Researcher: The target is ScpB, a subunit of the SMC-Scp complex.

Target sequence: MTDFNQQHQLAQQHSKSIEAILHASETPITAKQLCHWLSINPNQLSMALTVLQQRLSQGALTLADTASGYRLQIANDFSPLIQQVFPQRQETLSQALLETLSVIAYKQPVTRGDIEQIRGVTVSSNILRQLFDKGWIIEQGFRDTLGRPALLHTTPAFLAAFGLKSLQDLPKLPDVQQLEI

Starting minibinder: MKFLFPGGDADSYYVGMQMVNIRKEKDEKRKREIAKETLEFMKEKKFSPEAIEYFKAFLKEHLSQ

Folding the sequences together gives this model.
Amino acid sequence: MTDFNQQHQLAQQHSKSIEAILHASETPITAKQLCHWLSINPNQLSMALTVLQQRLSQGALTLADTASGYRLQIANDFSPLIQQVFPQRQETLSQALLETLSVIAYKQPVTRGDIEQIRGVTVSSNILRQLFDKGWIIEQGFRDTLGRPALLHTTPAFLAAFGLKSLQDLPKLPDVQQLEI
Amino acid sequence: MKFLFPGGDADSYYVGMQMVNIRKEKDEKRKREIAKETLEFMKEKKFSPEAIEYFKAFLKEHLSQ
């Protein structure tokens, strides 16, 4: 029979299997794992994911393609409703922590002194400790200046935690006043 | 708030950086322009109401009304 009809039927079958796996999983699932578990190649996976995305577009879920893999999540349009119905709160980032993390994400590599100059305030050791403890930043290298301050970078754990595939996914800053490093 | 919910407000770093830019800006007219641009971005990207209210609380502290 036509190869197209059989490929489409297989893609529909695999899309259901992928949906079930992602629904049952507490963590994102990589393309490599999906191909392995379903005994399919990358082309078959791509076709199945397209079918799944199209089906989900008519519902409340979206397929997220993160640095750690694929997962199902509630579409952003429903976030206000979910917050109203289930007022579950994670720990809120303080303004200082969010500002500090944002400076590192956009301006890396940066020293503590660079962050302080960009923010215009001293950086609490507690804030940096929180970012290190979460595994979101790492010291990598030193600036060749007096004191040899460590250079700060974000990590793959940061990308995964915030749903980014790469640093190129960060929104471009508009042309506003910026501090040069 | 969605800033603490990974995979929610993935563009929260833009807001964080705009908060830095507002804090450092000395011209009140320019601060209000940055704030307006940031709110429009948050609405366009469909940030949660909690994220928008978080930023508005920041604005109340850093803009003269």

Modeller: The structures, and every verdict on whether binding rises, falls or holds, are computed rather than measured.

Researcher: The first trial is V20I, in binder helix 1, where valine touches the target's E99, I118 and R119. What happens?

Modeller: It is predicted to bind more tightly and becomes the working design. Isoleucine touches E99 and R119, and binder R23 gains a hydrogen bond to the R119 backbone. The larger branched side chain probably fills the site better.

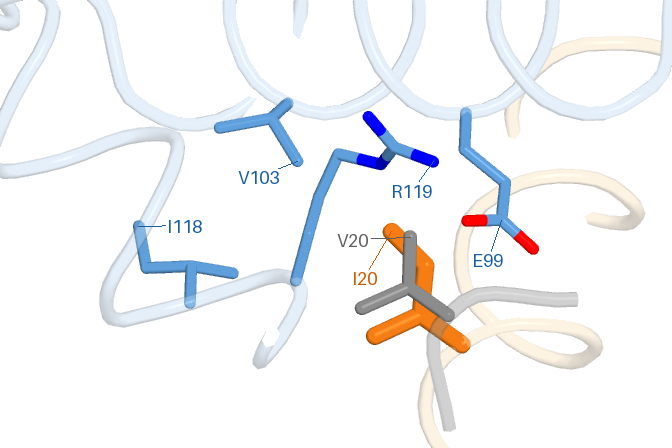
V20I beside target E99, I118 and R119, with the old side chain gray, the new one orange and target residues blue. Here and below, any dashes link polar atoms that lie close in one sampled model; the description keeps to bonds found in a majority of the models.

Researcher: What about D11L, G16T and K24Y together in helix 1? D11 grazes target P171, G16 grazes target L98, E99 and S102, and K24 hydrogen-bonds to the target backbone at Q117 and I118.

Modeller: Predicted binding is far weaker, so all three are dropped. The binder cannot be placed reliably, leaving no contacts to show which replacement is responsible.

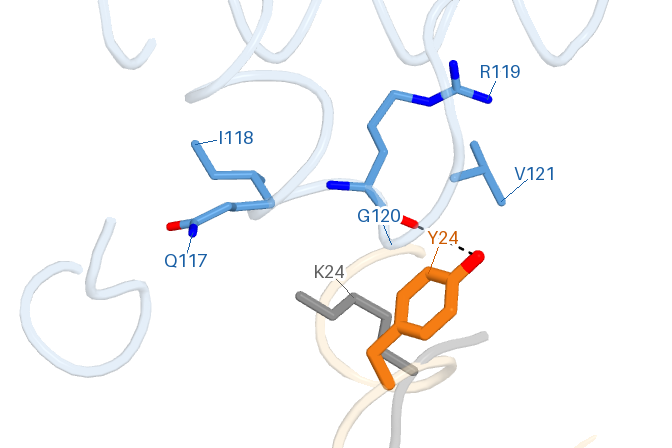
K24Y beside target residues Q117 through V121.

Researcher: In helix 3, binder F58 rests against target Q95. How does F58N do?

Modeller: It scores far below the working design and is discarded. Asparagine hardly reaches Q95, and binder F41 loses target P171, although other contacts form. A broad ring probably covers Q95 in a way a short amide cannot.

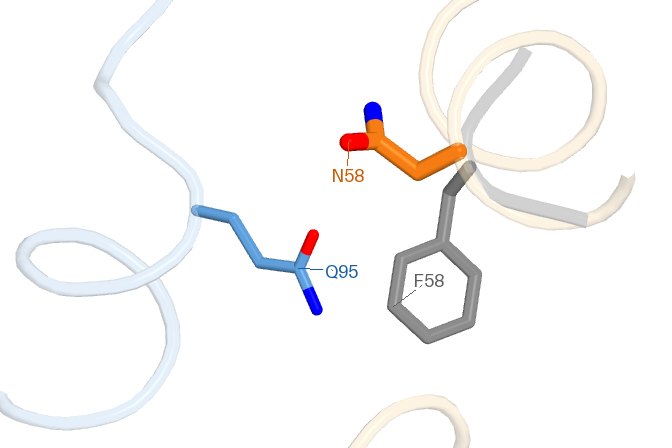
F58N beside target Q95, with the old binder laid onto the new pose.

Researcher: Binder M19, in helix 1, also touches target Q95. And M19H?

Modeller: It is inferior by the score, so methionine stays. Histidine lies against target E99 instead, and binder A10 loses target L170. A flexible, nonpolar chain may fit here better than a polar ring.

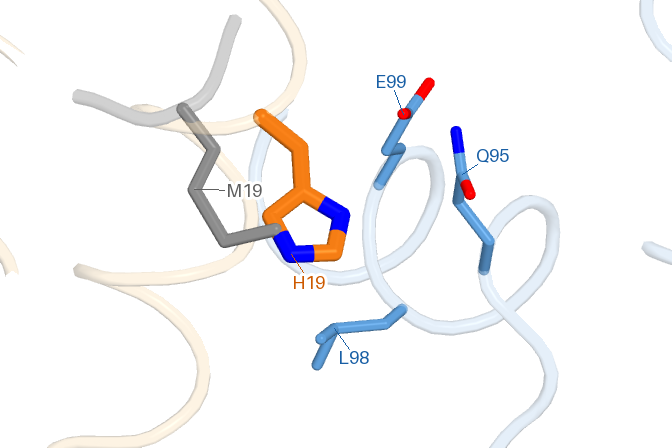
M19H near target Q95, L98 and E99.

Researcher: The next trial combines K2E, Y13L and F58Y. Binder K2, in the opening loop, has no steady partner. Y13, in helix 1, sits among target L101, S102, Y106, F158, F162 and L170, while F58 meets Q95.

Modeller: Predicted binding is stronger, and all three enter the working design. The pose shifts. L13 keeps the tyrosine's partners except Y106, along with the backbone hydrogen bond to S102; Y58 still covers Q95, and E2 stays free. Leucine seems sufficient for this largely hydrophobic pocket, but no single replacement can take the credit.

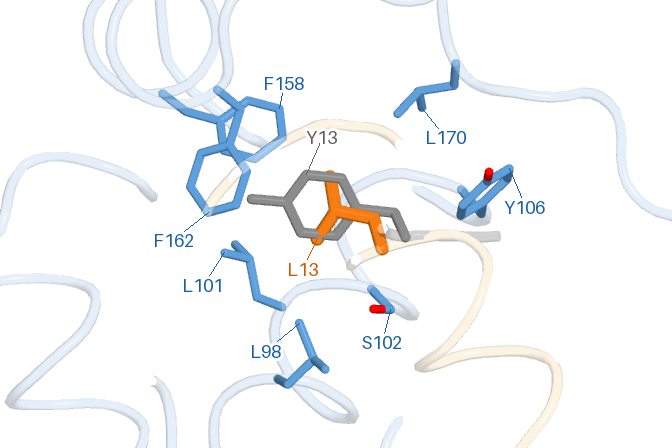
Y13L among target L101, S102, Y106, F158 and F162.

Researcher: Binder F41, in helix 2, leans on target P171. What does F41L do?

Modeller: The score is about level, and phenylalanine is retained. Leucine makes no steady target contact, suggesting that the ring's contact adds little.

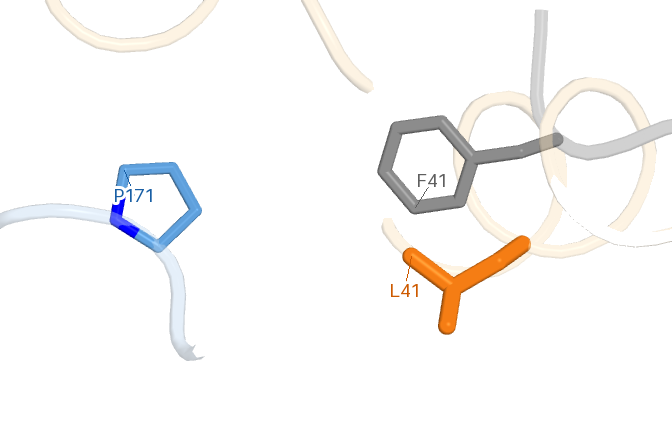
F41L near target P171.

Researcher: And Y58S, replacing the binder ring that lies on target Q95?

Modeller: It is predicted to bind more weakly, so tyrosine stays. Serine, like asparagine, scarcely reaches Q95. Both small polar residues fare worse than the rings they replace, which points to a need for bulk.

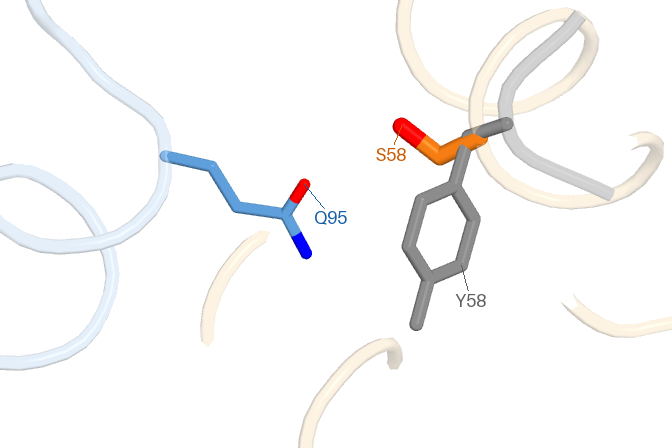
Y58S beside target Q95.

Researcher: Now take G7D, I20N and R23H. Binder loop residue G7 grazes target L93, and I20 contacts target E99, I118 and R119. R23, in helix 1, forms a salt bridge with E99 and bonds to the R119 backbone, though close to that arginine's like charge.

Modeller: The combination scores far below the working design and is dropped. D7 touches target A161, and N20 hydrogen-bonds to the E99 backbone, but H23 only brushes target R119 and V121. Losing the salt bridge and the nonpolar bulk at position 20 may outweigh the gains, though the effects cannot be separated.

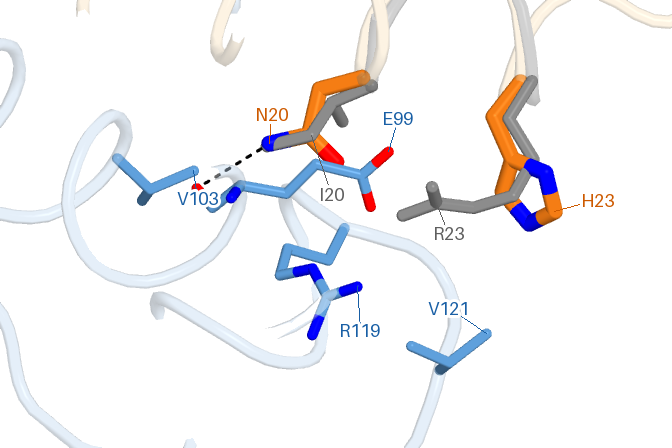
I20N and R23H near target E99, R119 and V121, with the old binder laid onto the new pose.

Researcher: Binder M17, in helix 1, touches target S102, V103, Y106 and L173. How does M17V fare?

Modeller: It is superior by the score and joins the working design. Valine keeps Y106 and L173 and trades the others for target L179, while binder G7 gains a backbone hydrogen bond with target E91. A compact side chain may seat better, with less flexibility to lose on binding.

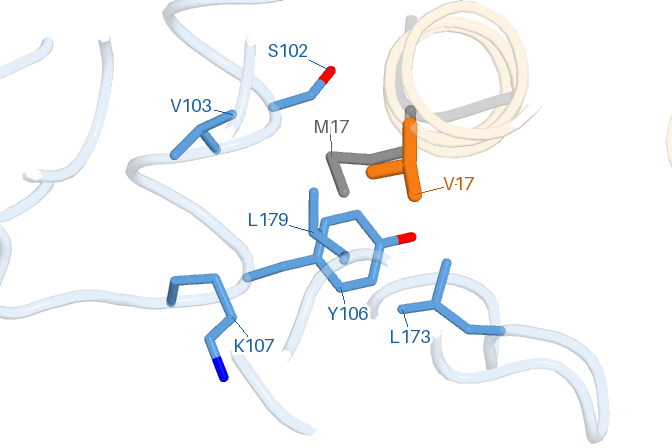
M17V among target S102, V103, Y106, L173 and L179.

Researcher: What about F3Y? That binder loop residue only skims target L93, S94 and Q95.

Modeller: Predicted binding is essentially unchanged, so F3 remains. Y3 touches target L98 and makes a backbone hydrogen bond with L93, but binder F5 loses those same interactions. The loop appears to exchange one arrangement for a comparable one.

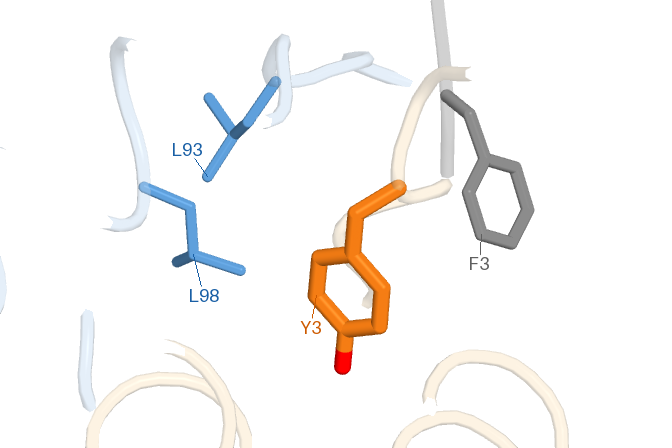
F3Y beside target L93 and L98.

Researcher: Suppose F3Y comes with G16M and N21R. In helix 1, G16 lightly touches target L98, E99 and S102, and N21 grazes target Q178 and L179.

Modeller: That design is predicted to bind more weakly and is set aside. On the target, Y3 meets T92, M16 meets Q95, L98 and E99, and R21 meets Q178. However, binder L13 loses its hydrogen bond to S102, and binder Y14 loses target P174. Added bulk may unseat the helix, though this trial alone cannot assign blame.

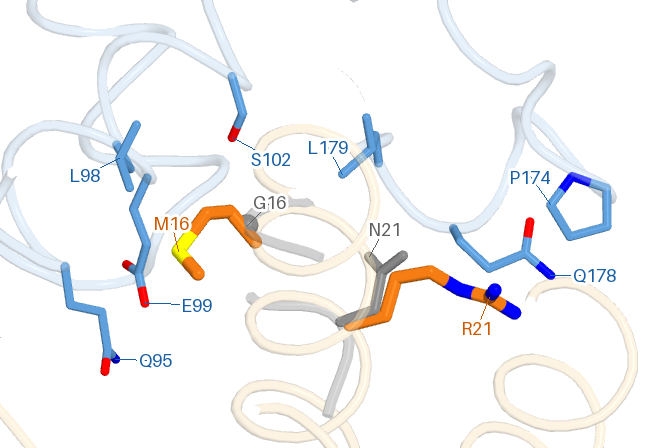
G16M and N21R near target Q95, L98, E99 and Q178.

Researcher: How about Y14L, I20Q and E25L? Binder Y14, in helix 1, spans target P171, L173 and P174. I20 touches target E99, I118, R119 and L179, and loop residue E25 has no steady partner.

Modeller: They are far inferior by the score, and none is kept. L14 misses P174, Q20 loses its packing against I118 and L179 despite bonding to the I118 backbone, and L25 stays free. Reduced nonpolar contact is a plausible cause, at position 14, position 20 or both.

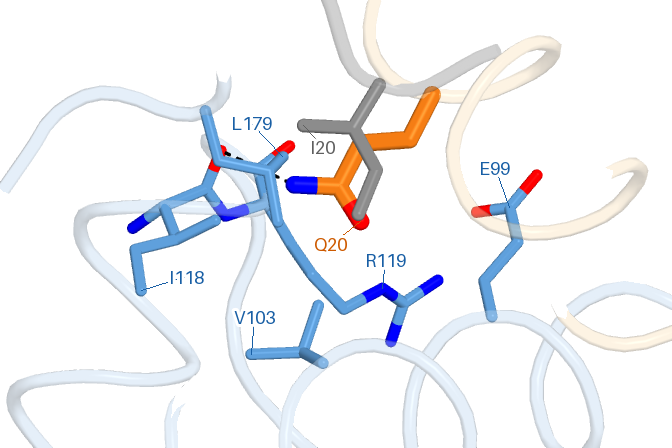
I20Q among target E99, I118, R119 and L179.

Researcher: Binder Q18, in helix 1, just brushes target P174. What follows from Q18L?

Modeller: Predicted binding weakens, so glutamine stays. Leucine contacts target Q177, and the binder's backbone hydrogen bonds to target E91 and L93 give way to others with A161 and F162. That rearrangement may be costly, but the contacts give no clear explanation.

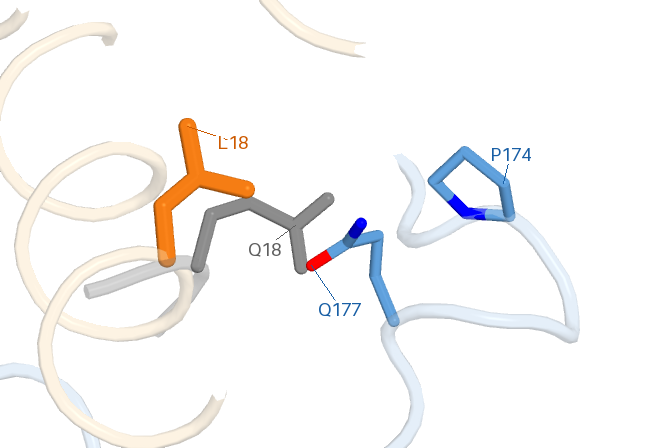
Q18L near target P174 and Q177.

Researcher: And G16M alone, where the binder's glycine grazes target L98, E99 and S102?

Modeller: It scores below the working design, which keeps glycine. Methionine again reaches target Q95, L98 and E99, and again binder L13 loses its hydrogen bond and Y14 loses P174. Binder Y58 also leaves Q95. Bulk here probably wedges the helix away, which would also fit the combinations containing G16M or G16T.

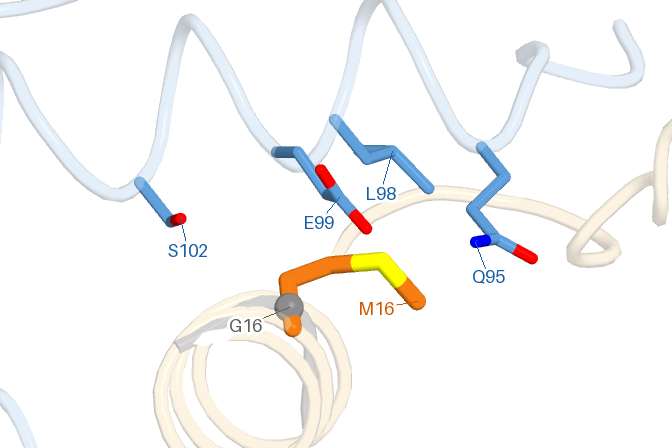
G16M beside target Q95, L98, E99 and S102.

Researcher: What does F3K do, in the binder loop that skims target L93, S94 and Q95?

Modeller: It is predicted to bind more weakly and is not kept. The pose shifts, lysine only grazes target E91, and binder F5 and G7 lose their backbone hydrogen bonds. Since tyrosine is tolerated, a ring here may help position the loop.

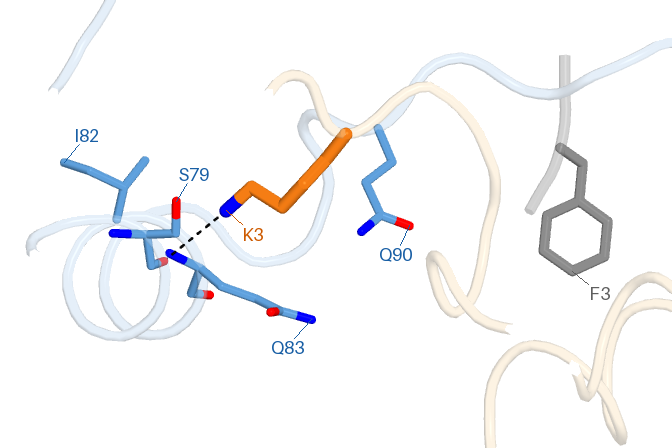
F3K with target S79, I82, Q83 and Q90, and the old binder laid onto the new pose.

Researcher: Binder R30, in helix 2, lies against target V176. What about R30I?

Modeller: It scores about the same, and arginine stays. Isoleucine leaves V176 and only brushes target Q178, so the original contact seems dispensable.

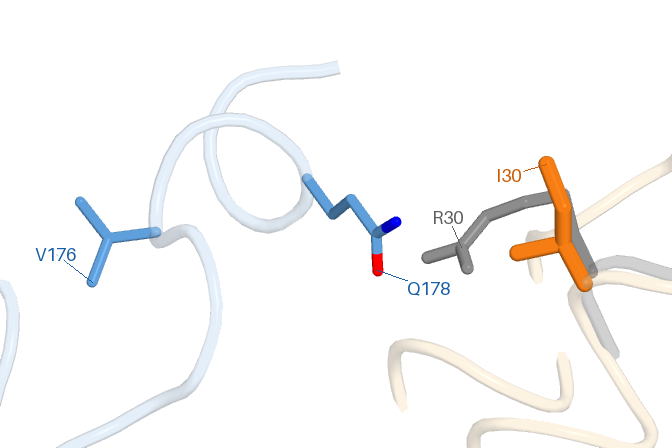
R30I near target V176 and Q178.

Researcher: Which design is best overall?

Modeller: The one carrying K2E, Y13L, M17V, V20I and F58Y. It is predicted to bind far more tightly than the start, with a confidently modelled interface.

Its sequence: MEFLFPGGDADSLYVGVQMINIRKEKDEKRKREIAKETLEFMKEKKFSPEAIEYFKAYLKEHLSQ

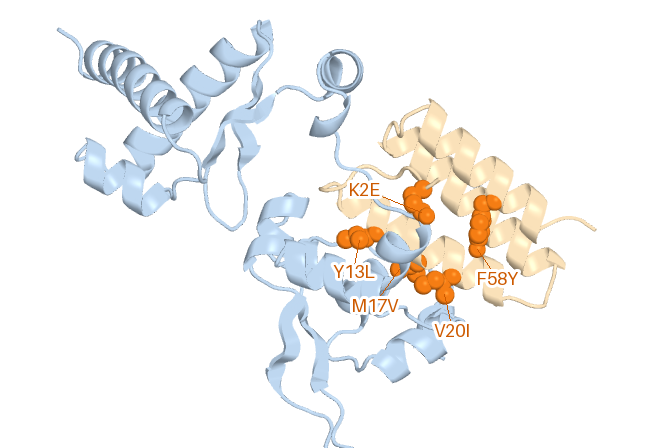
The final complex, with the target pale blue, the binder pale orange and side chains that differ from the start as orange spheres.

Researcher: What does this target want from a binder?

Modeller: The predictions favor a closely fitted, nonpolar face on helix 1: leucine at 13 against target L101, F158 and F162, valine at 17 against Y106, L173 and L179, and isoleucine at 20 beside I118 and R119. They also favor methionine at 19 and an aromatic ring at 58, both against target Q95.

The best design keeps binder Y14 across target P171, L173 and P174, R23 paired with target E99, and K24 bonded to the target backbone, although these positions, like 13, change only in combinations. Its opening loop makes backbone hydrogen bonds with target E91 and L93. Binder positions 30 and 41 tolerate the replacements tried.

The predictions disfavor bulk at 16, small polar residues at 58, histidine at 19, leucine at 18, lysine at 3 and, less certainly, polar amides at 20. Extra contacts do not appear to help when they displace existing packing and hydrogen bonds.